Tuning a nanobody against ribosomal protein uL23

The target is uL23, a protein of the large ribosomal subunit, from Herpetosiphon aurantiacus. Every structure and binding verdict here comes from computation, not from experiment.

Target sequence: MNAHDIIIRPVITEKNTALMEEGKYTFEVAQEANKPMIKAAVQQIFNVNVKAVNTMNVKGKLKVRRTRNGQQSGYSRSWKKAIVTLAPGERIEIFEDL

Starting nanobody: QVQLQESGGGLVQAGGSLRLSCAASGQTSSLKSMGWFRQAPGKEREFVALITLRRGRAYYADSVQGRFTISRDNAETTVYLQMNSLKPEDTAVYYCAASREVWPRRTEDVDYWGQGTQVTVSS

A model of the two together, with the target as the first chain:
């Protein structure tokens, strides 16, 4: 599993925007990725030094909507979130384009 | 809806150079990135390069880093791929890609594809 298969996309929310001031960057990552894999992948892709990685699963939520053809229901997808803490003074610039 | 038109492919000897162009037209204001993928015969389509449209940040596959340069025209939604030091392994159909995402590294992240242009590198 190569670095580009491990890191799926950068994620930005109002909550994690504040984390970026602390050098913490949020990614969606592959479900099978562990912390050492994520650290190595971020360092390779973005050419930065990673101090810490925290992961969590974000649970899908039930969605129900009504349409003219009847009621539809389903779950939003679950995904694995990683919060990556960079060494001081380092930044991941792709987040400025989000 | 967005249309992508590629140009610049062809036949070149190993060590040579080619420059690909891709012009986007239509409702391009929703695009956040453009780039290139390639597909060699019998292989899956793979990422080559992308550039973000807001700030012009470029990202490359490891296999082309240092040899290929992606750039864009600020006045128009046109991107270029300068391919230097070409190798026979670079032979593929090259596809322009455009996305409403900033970092579309996978084919499922691409919203619009061009028709493809053949690049052939002879030894």
């Amino acid at each position: 599993m190569n670095a580009h298969d491990i890191i799926i996309r950068p994620v930005i929310t109002e909550k994690n925007t504040a984390l970026m001031e602390e050098g913490k960057y949020t990614f969606e990552v592959a479900q099978e990725a562990n912390k050492p894999m994520i650290k190595a992948a971020v360092q390779q892709i973005f050419n930065v030094n990673v101090k810490a990685v925290n992961t969590m699963n974000v649970k899908g939520k039930l969605k129900v909507r009504r349409t003219r053809n009847g009621q539809q229901s389903g779950y939003s997808r679950s995904w694995k979130k990683a919060i990556v803490t960079l060494a001081p003074g380092e930044r991941i610039e792709i987040f400025e384009d989000l | 809806q967005v249309q992508l038109q590629e140009s610049g492919g062809g036949l070149v000897q190993a060590g040579g150079s080619l420059r690909l162009s891709c012009a986007a037209s239509g409702q391009t204001s929703s695009l956040k990135s453009m780039g290139w993928f390639r597909q060699a015969p019998g292989k899956e389509r793979e990422f080559v390069a992308l550039i973000t449209l807001r700030r012009g940040r470029a990202y490359y596959a490891d296999s082309v880093q240092g040899r290929f340069t992606i750039s864009r025209d600020n006045a128009e939604t046109t991107v270029y791929l300068q391919m230097n030091s070409l190798k026979p392994e670079d032979t593929a159909v090259y596809y322009c890609a455009a996305s409403r995402e900033v970092w579309p590294r996978r084919t499922e992240d691409v919203d619009y594809w061009g028709q493809g242009t053949q690049v052939t590198v002879s030894s």

Residues are numbered sequentially along each chain, not by an antibody scheme. The starting design binds in the model mainly through two loops. In CDR2, T52, R55 and R57 meet the target's acidic tail (E93, E96 and D97), while Y59 rests on its F46 and I94. In CDR3, W103 covers a hydrophobic patch formed by the target's I7, P10, I45, F46 and I94, with V102 alongside. The binder's E101 and D109 form salt bridges with the target's R9, and R105 touches its H4.

1. What does D109E, a longer acid in CDR3, do? Result: predicted affinity is essentially unchanged. Glutamate keeps the salt bridge to the target's R9. The binder's R105 gains hydrogen bonds to the backbone of the target's H4, I7 and I8, but E101 loses its own bridge to R9, so the changes may cancel. D109 stays.

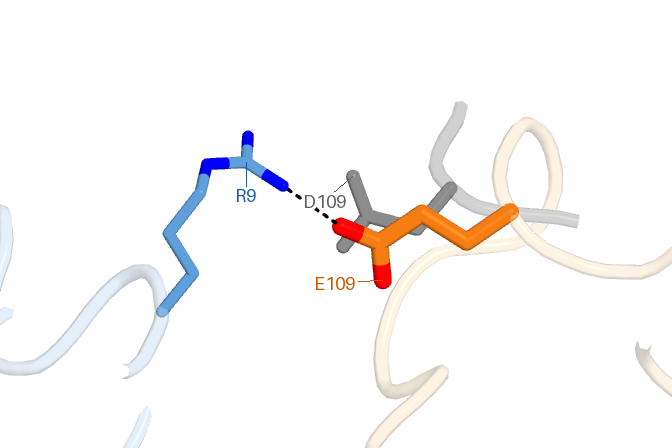
D109E beside the target's R9, with the old side chain gray, the new one orange and target residues blue. The close-ups each come from a single predicted structure, whose polar contacts are dashed; a bond that most other predictions lack is treated as absent in the text.

2. How does R106Y, also in CDR3, fare? Result: it comes out behind in the prediction. The arginine sits near the target's R9, a pairing of like charges that tyrosine would remove. Yet the variant cannot be placed reliably, so contacts offer no explanation. R106 is kept.

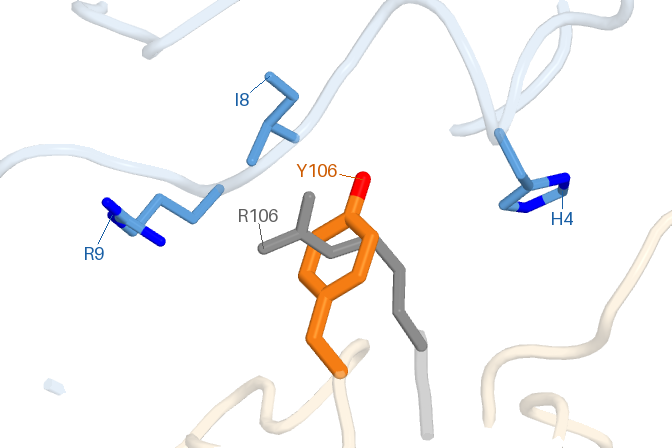
R106Y with the target's H4, I8 and R9.

3. What happens with R55H in CDR2? Result: the mutation is expected to enhance affinity. Like arginine, histidine lies against the target's E96 and D97 and holds D97 through a backbone hydrogen bond. It adds another hydrogen bond to D97, and its compact ring may fit better than a long, flexible chain. This candidate becomes the running best.

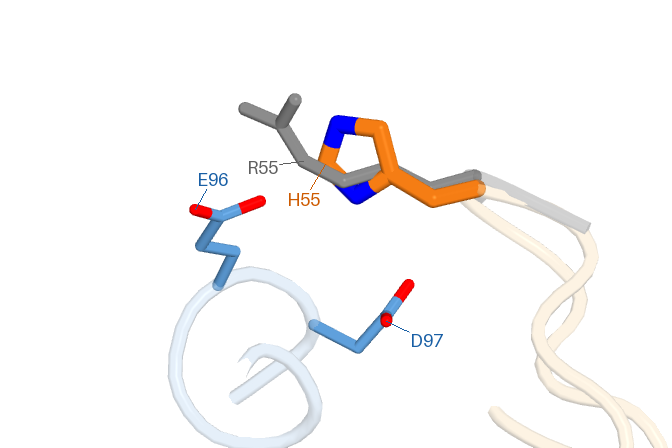
R55H next to the target's E96 and D97.

4. What about T52S, which removes a methyl group in CDR2? Result: the calculation strongly disfavors it. Threonine both hydrogen-bonds to the target's D97 and presses against it. Serine retains the hydroxyl but yields no trustworthy pose, which suggests that threonine's branched shape matters too. T52 remains.

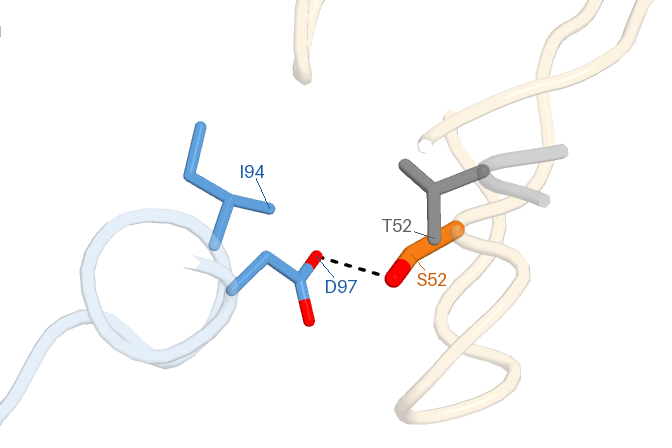
T52S with the target's I94 and D97.

5. How does the smaller aromatic of W103Y perform in CDR3? Result: it comes out ahead in the prediction. In the running best, tryptophan contacts the target's P10, I45, F46 and I94, whereas tyrosine contacts I7, I45 and I94. The binder's Y59 now reaches I45 and its V102 reaches P10, so the slimmer ring seems to let its neighbors close in. Y103 is carried forward.

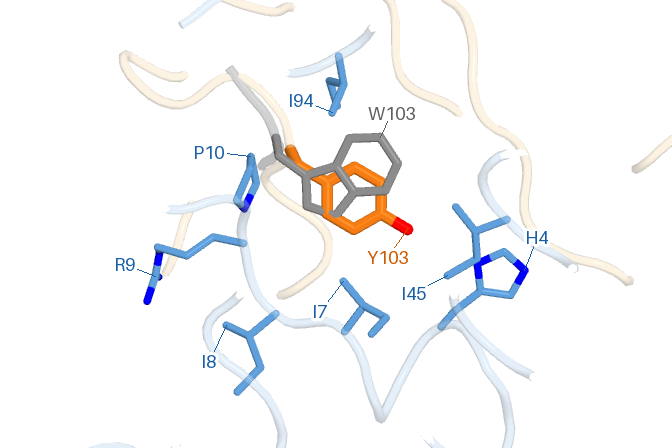
W103Y among the target's H4, I7, I8, R9, P10, I45 and I94.

6. What is the effect of R54I in CDR2? Result: the model sees little difference in binding. Arginine only grazes the target's E96, D97 and L98, while isoleucine settles against D97. This position appears peripheral, and R54 stays.

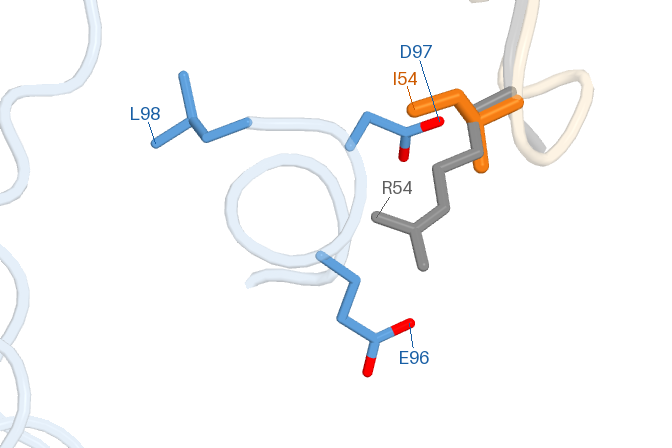
R54I near the target's E96, D97 and L98.

7. Where does H55Y land? Result: it is about level with the running best in the prediction. Tyrosine preserves the packing on the target's E96 and D97 and the backbone hydrogen bond, but lacks histidine's extra bond to D97. The tie suggests that a ring here counts for more than that bond. H55 is retained.

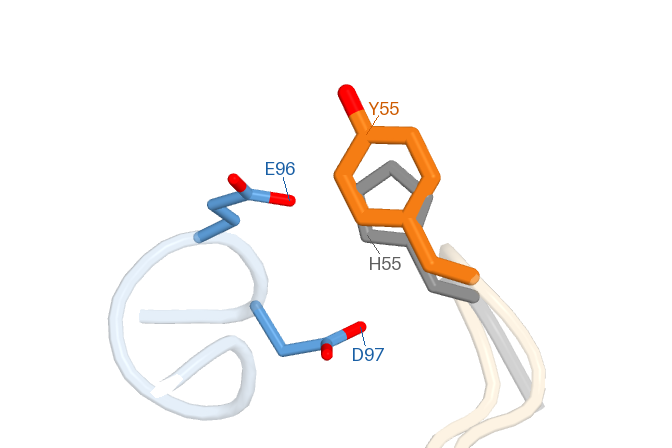
H55Y beside the target's E96 and D97.

8. What does a positive charge from T52R bring? Result: this candidate is far less likely to bind, by the model. Arginine might seem a natural partner for the target's D97, but no dependable pose emerges. It is probably too long for the spot where threonine meets D97, and it is dropped.

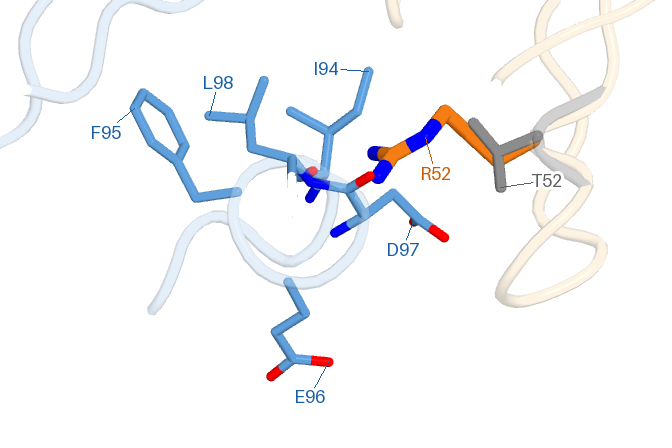
T52R laid onto the earlier design's pose, with the target's I94, F95, E96, D97 and L98.

9. What happens when H55R restores the original residue? Result: the reversal is expected to reduce affinity. The extra hydrogen bond to the target's D97 disappears. The binder's Y59 also loses I45, and its Y103 trades I7 for F46. The outcome again points to a ring at position 55, so histidine stays.

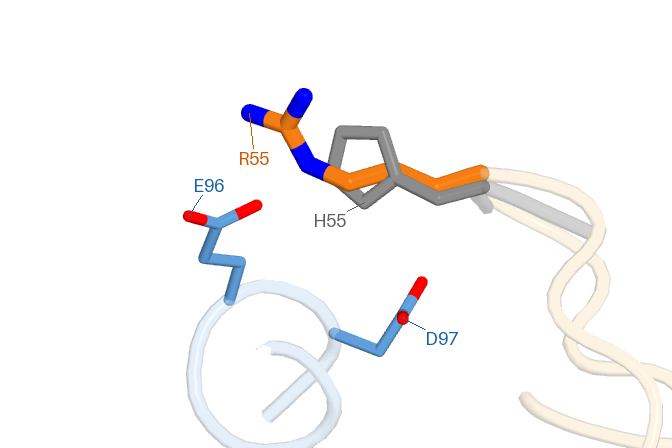
H55R with the target's E96 and D97.

10. How does Y59D in CDR2 turn out? Result: it falls far behind in the prediction. Tyrosine lies across the target's I45, F46 and I94, while the aspartate variant has no convincing placement. A short, charged side chain is presumably a poor cover for these hydrophobic residues. Y59 is kept.

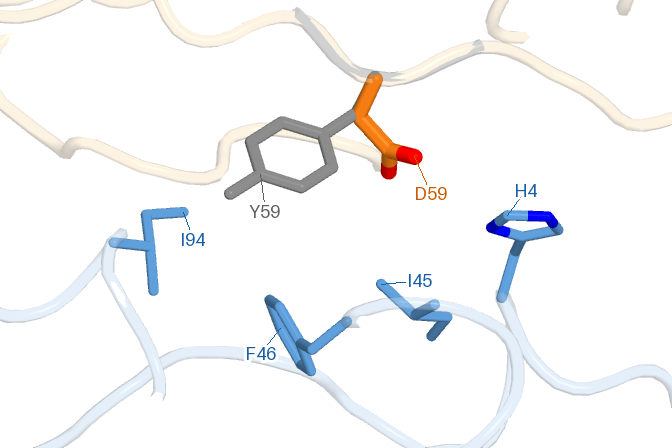
Y59D laid onto the earlier design's pose, with the target's H4, I45, F46 and I94.

11. What comes of D109S, a small neutral replacement? Result: the calculation disfavors it. The salt bridge to the target's R9 becomes a simple hydrogen bond. The binder's R106 leaves R9's vicinity and packs on I8, but that apparently does not make up the loss. The running best is unchanged.

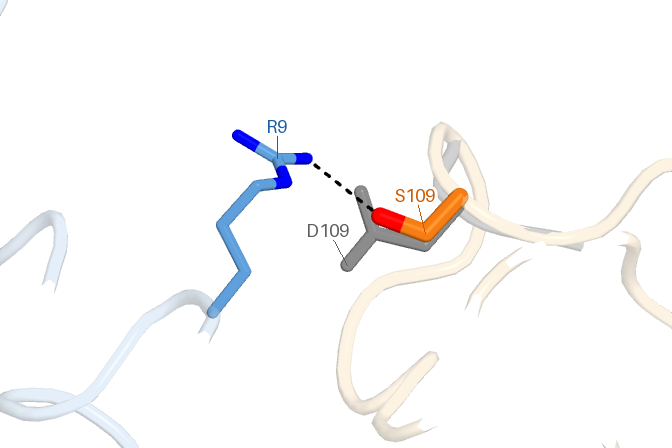
D109S beside the target's R9.

12. And D109Q, a longer neutral replacement? Result: this candidate is more likely to bind, by the model. Glutamine gives up the R9 salt bridge and hydrogen-bonds to the backbone of the target's I8. The binder's R106 shifts onto I8 just as it does with serine, so the backbone bond is the likelier source of the gain. Q109 joins the running best.

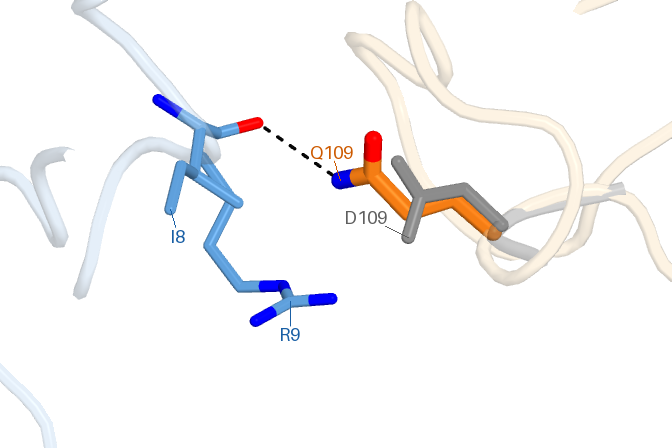
D109Q with the target's I8 and R9.

13. How does R106Y behave alongside the mutations adopted so far? Result: it is expected to reduce affinity. Tyrosine keeps arginine's packing on the target's I8 and adds a hydrogen bond to the D5 backbone, while the binder's Y60 gains a backbone bond to H4. These contacts do not account for the drop. R106 stays.

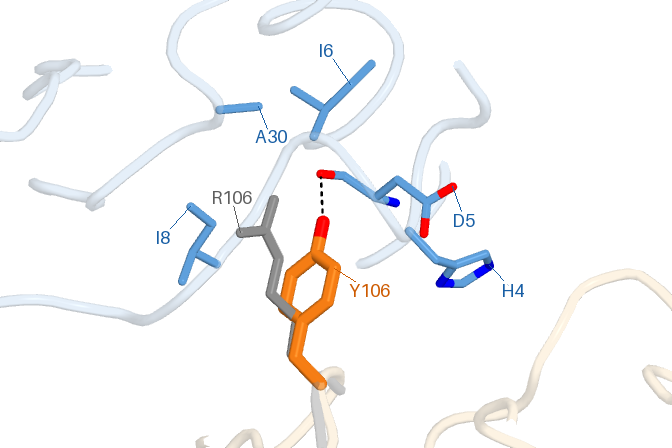
R106Y among the target's H4, D5, I6, I8 and A30.

14. What does R105H change in CDR3? Result: the calculation favors it. By this stage, arginine only brushes the target's D5. Histidine packs against the target's H4 and I8 and hydrogen-bonds to the backbone of H4 and I7. The binder's F47, Y60 and Y103 gain contacts with H4 too, so the shorter side chain seems to let this whole face seat more closely. H105 is adopted.

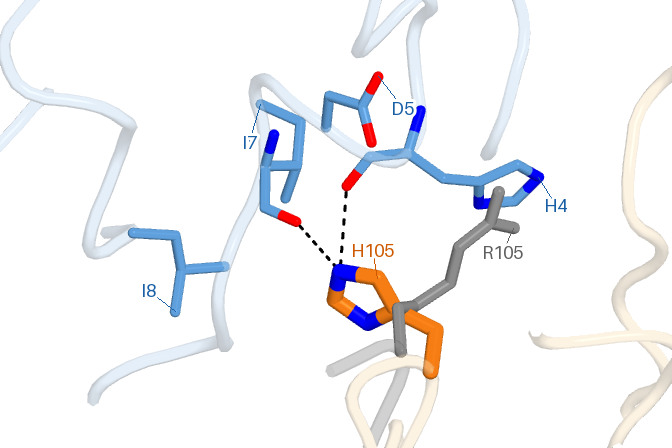
R105H with the target's H4, D5, I7 and I8.

15. What follows when Y103F removes the hydroxyl? Result: the candidate comes out behind in the prediction. Tyrosine now hydrogen-bonds to the target's H4 and touches H4, I7, I8, P10, I45 and I94. Phenylalanine picks up F46 but loses H4, I7 and I8, and the binder's Y59 and V102 lose I45 and P10. Despite some new bonds from H105, the hydroxyl appears important for positioning the ring. Y103 remains.

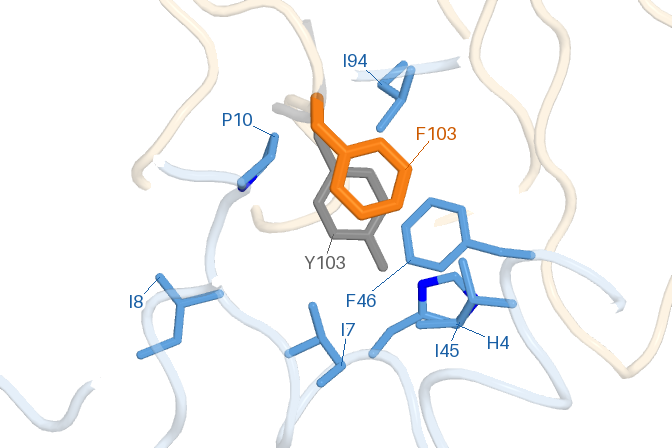
Y103F among the target's H4, I7, I8, P10, I45, F46 and I94.

16. How does the flexible side chain of Y103M compare? Result: it is expected to reduce affinity sharply. Methionine reaches only the target's P10, F46 and I94, and the binder's H105 gains a bond to H4 but stops packing on I8. With neither ring nor hydroxyl, methionine probably leaves the patch underfilled, and it is set aside.

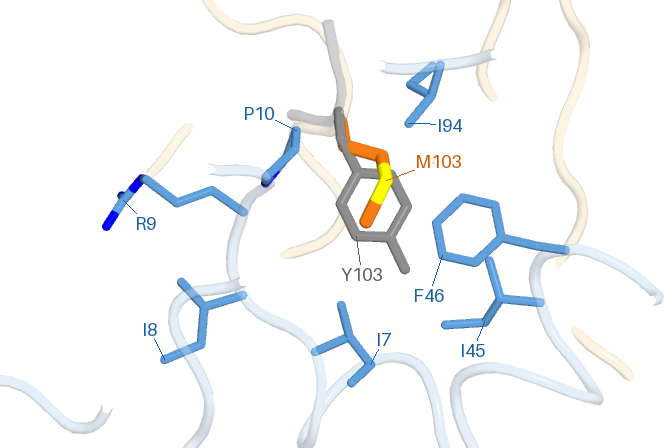
Y103M with the target's I7, I8, R9, P10, I45 and F46, along with I94.

17. What about returning to tryptophan with Y103W? Result: the calculation heavily disfavors it. Tryptophan covers the hydrophobic patch broadly but lacks tyrosine's hydrogen bond to the target's H4. Although R57 and H105 gain contacts, the binder's H55 loses E96, Y59 loses I45 and Y60 loses H4. The larger ring may be displacing its neighbors. Tyrosine stays.

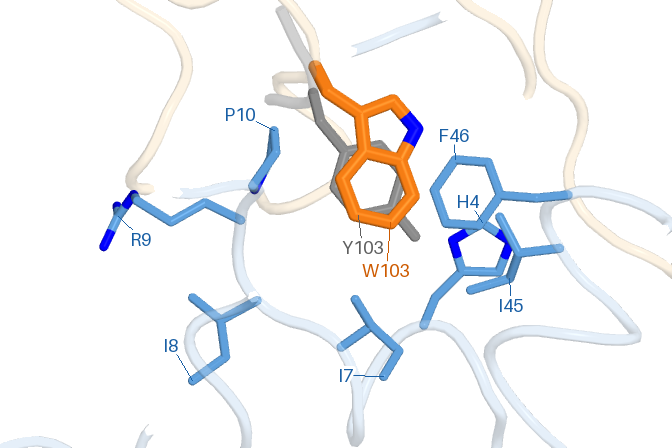
Y103W among the target's H4, I7, I8, R9, P10, I45 and F46.

18. What does an aromatic ring from T52Y do? Result: binding becomes much less likely, by the model. Tyrosine still hydrogen-bonds to the target's D97 and also reaches I94, and the binder's R54 gains a salt bridge to D97. However, H55 loses its E96 packing and its backbone bond to D97, and R57 stops packing on E93. The bulk seems to disturb CDR2's hold on the tail, so T52 is retained.

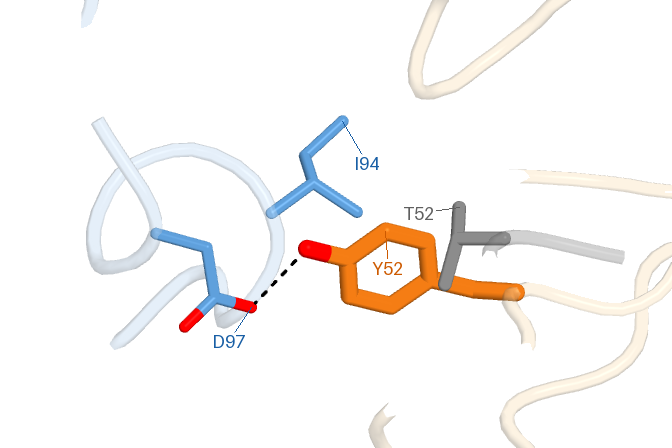
T52Y beside the target's I94 and D97.

19. How does V102D in CDR3 fare? Result: it ends up well behind in the prediction. Valine nestles against the target's P10, I94, D97 and L98. Aspartate loses P10 and puts a negative charge next to D97, while the binder's Y103 loses I7. Repulsion and a charge in hydrophobic surroundings are the likely causes. V102 stays.

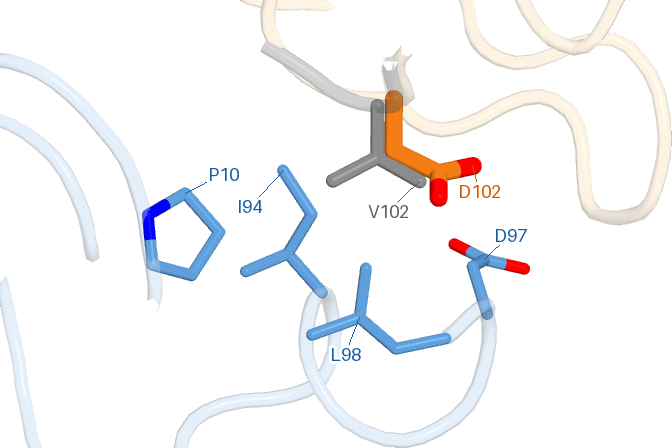
V102D with the target's P10, I94, D97 and L98.

The best design overall is candidate 14, carrying R55H/W103Y/R105H/D109Q. It comes out far ahead of the start in the prediction, and its interface is modelled with confidence.

Final nanobody: QVQLQESGGGLVQAGGSLRLSCAASGQTSSLKSMGWFRQAPGKEREFVALITLRHGRAYYADSVQGRFTISRDNAETTVYLQMNSLKPEDTAVYYCAASREVYPHRTEQVDYWGQGTQVTVSS

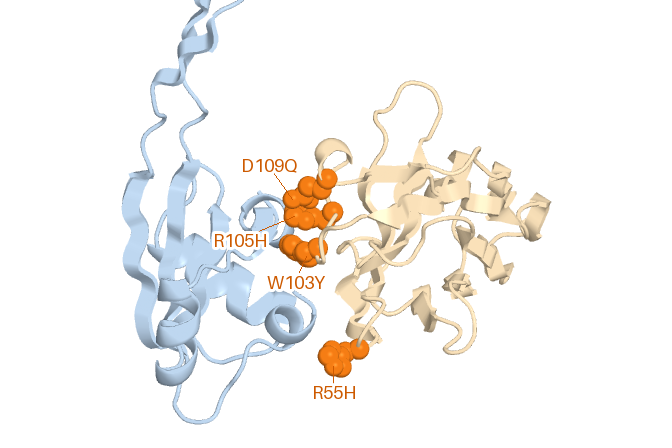
The final complex, with the target pale blue, the binder pale orange and the side chains that differ from the start as orange spheres.

So what does this target want from a binder? Over its hydrophobic patch, the predictions favor Y59, V102 and Y103, with tyrosine at 103 supplying both a well-sized ring and a bond to the target's H4. Along its N-terminal stretch, they favor polar side chains that reach the backbone, namely H105 and Q109, together with R106 and with E101 paired to the target's R9. At its acidic tail, they favor threonine at 52 and a histidine or tyrosine ring at 55, with R57 providing the salt bridges.

The predictions argue against acids at binder positions 59 and 102, smaller or bulkier residues at 52, tyrosine at 106, serine at 109, and phenylalanine, methionine or tryptophan at 103. Arginine is not automatically welcome near the acidic tail either: at 52 and 55, fit appears to matter more than opposite charge.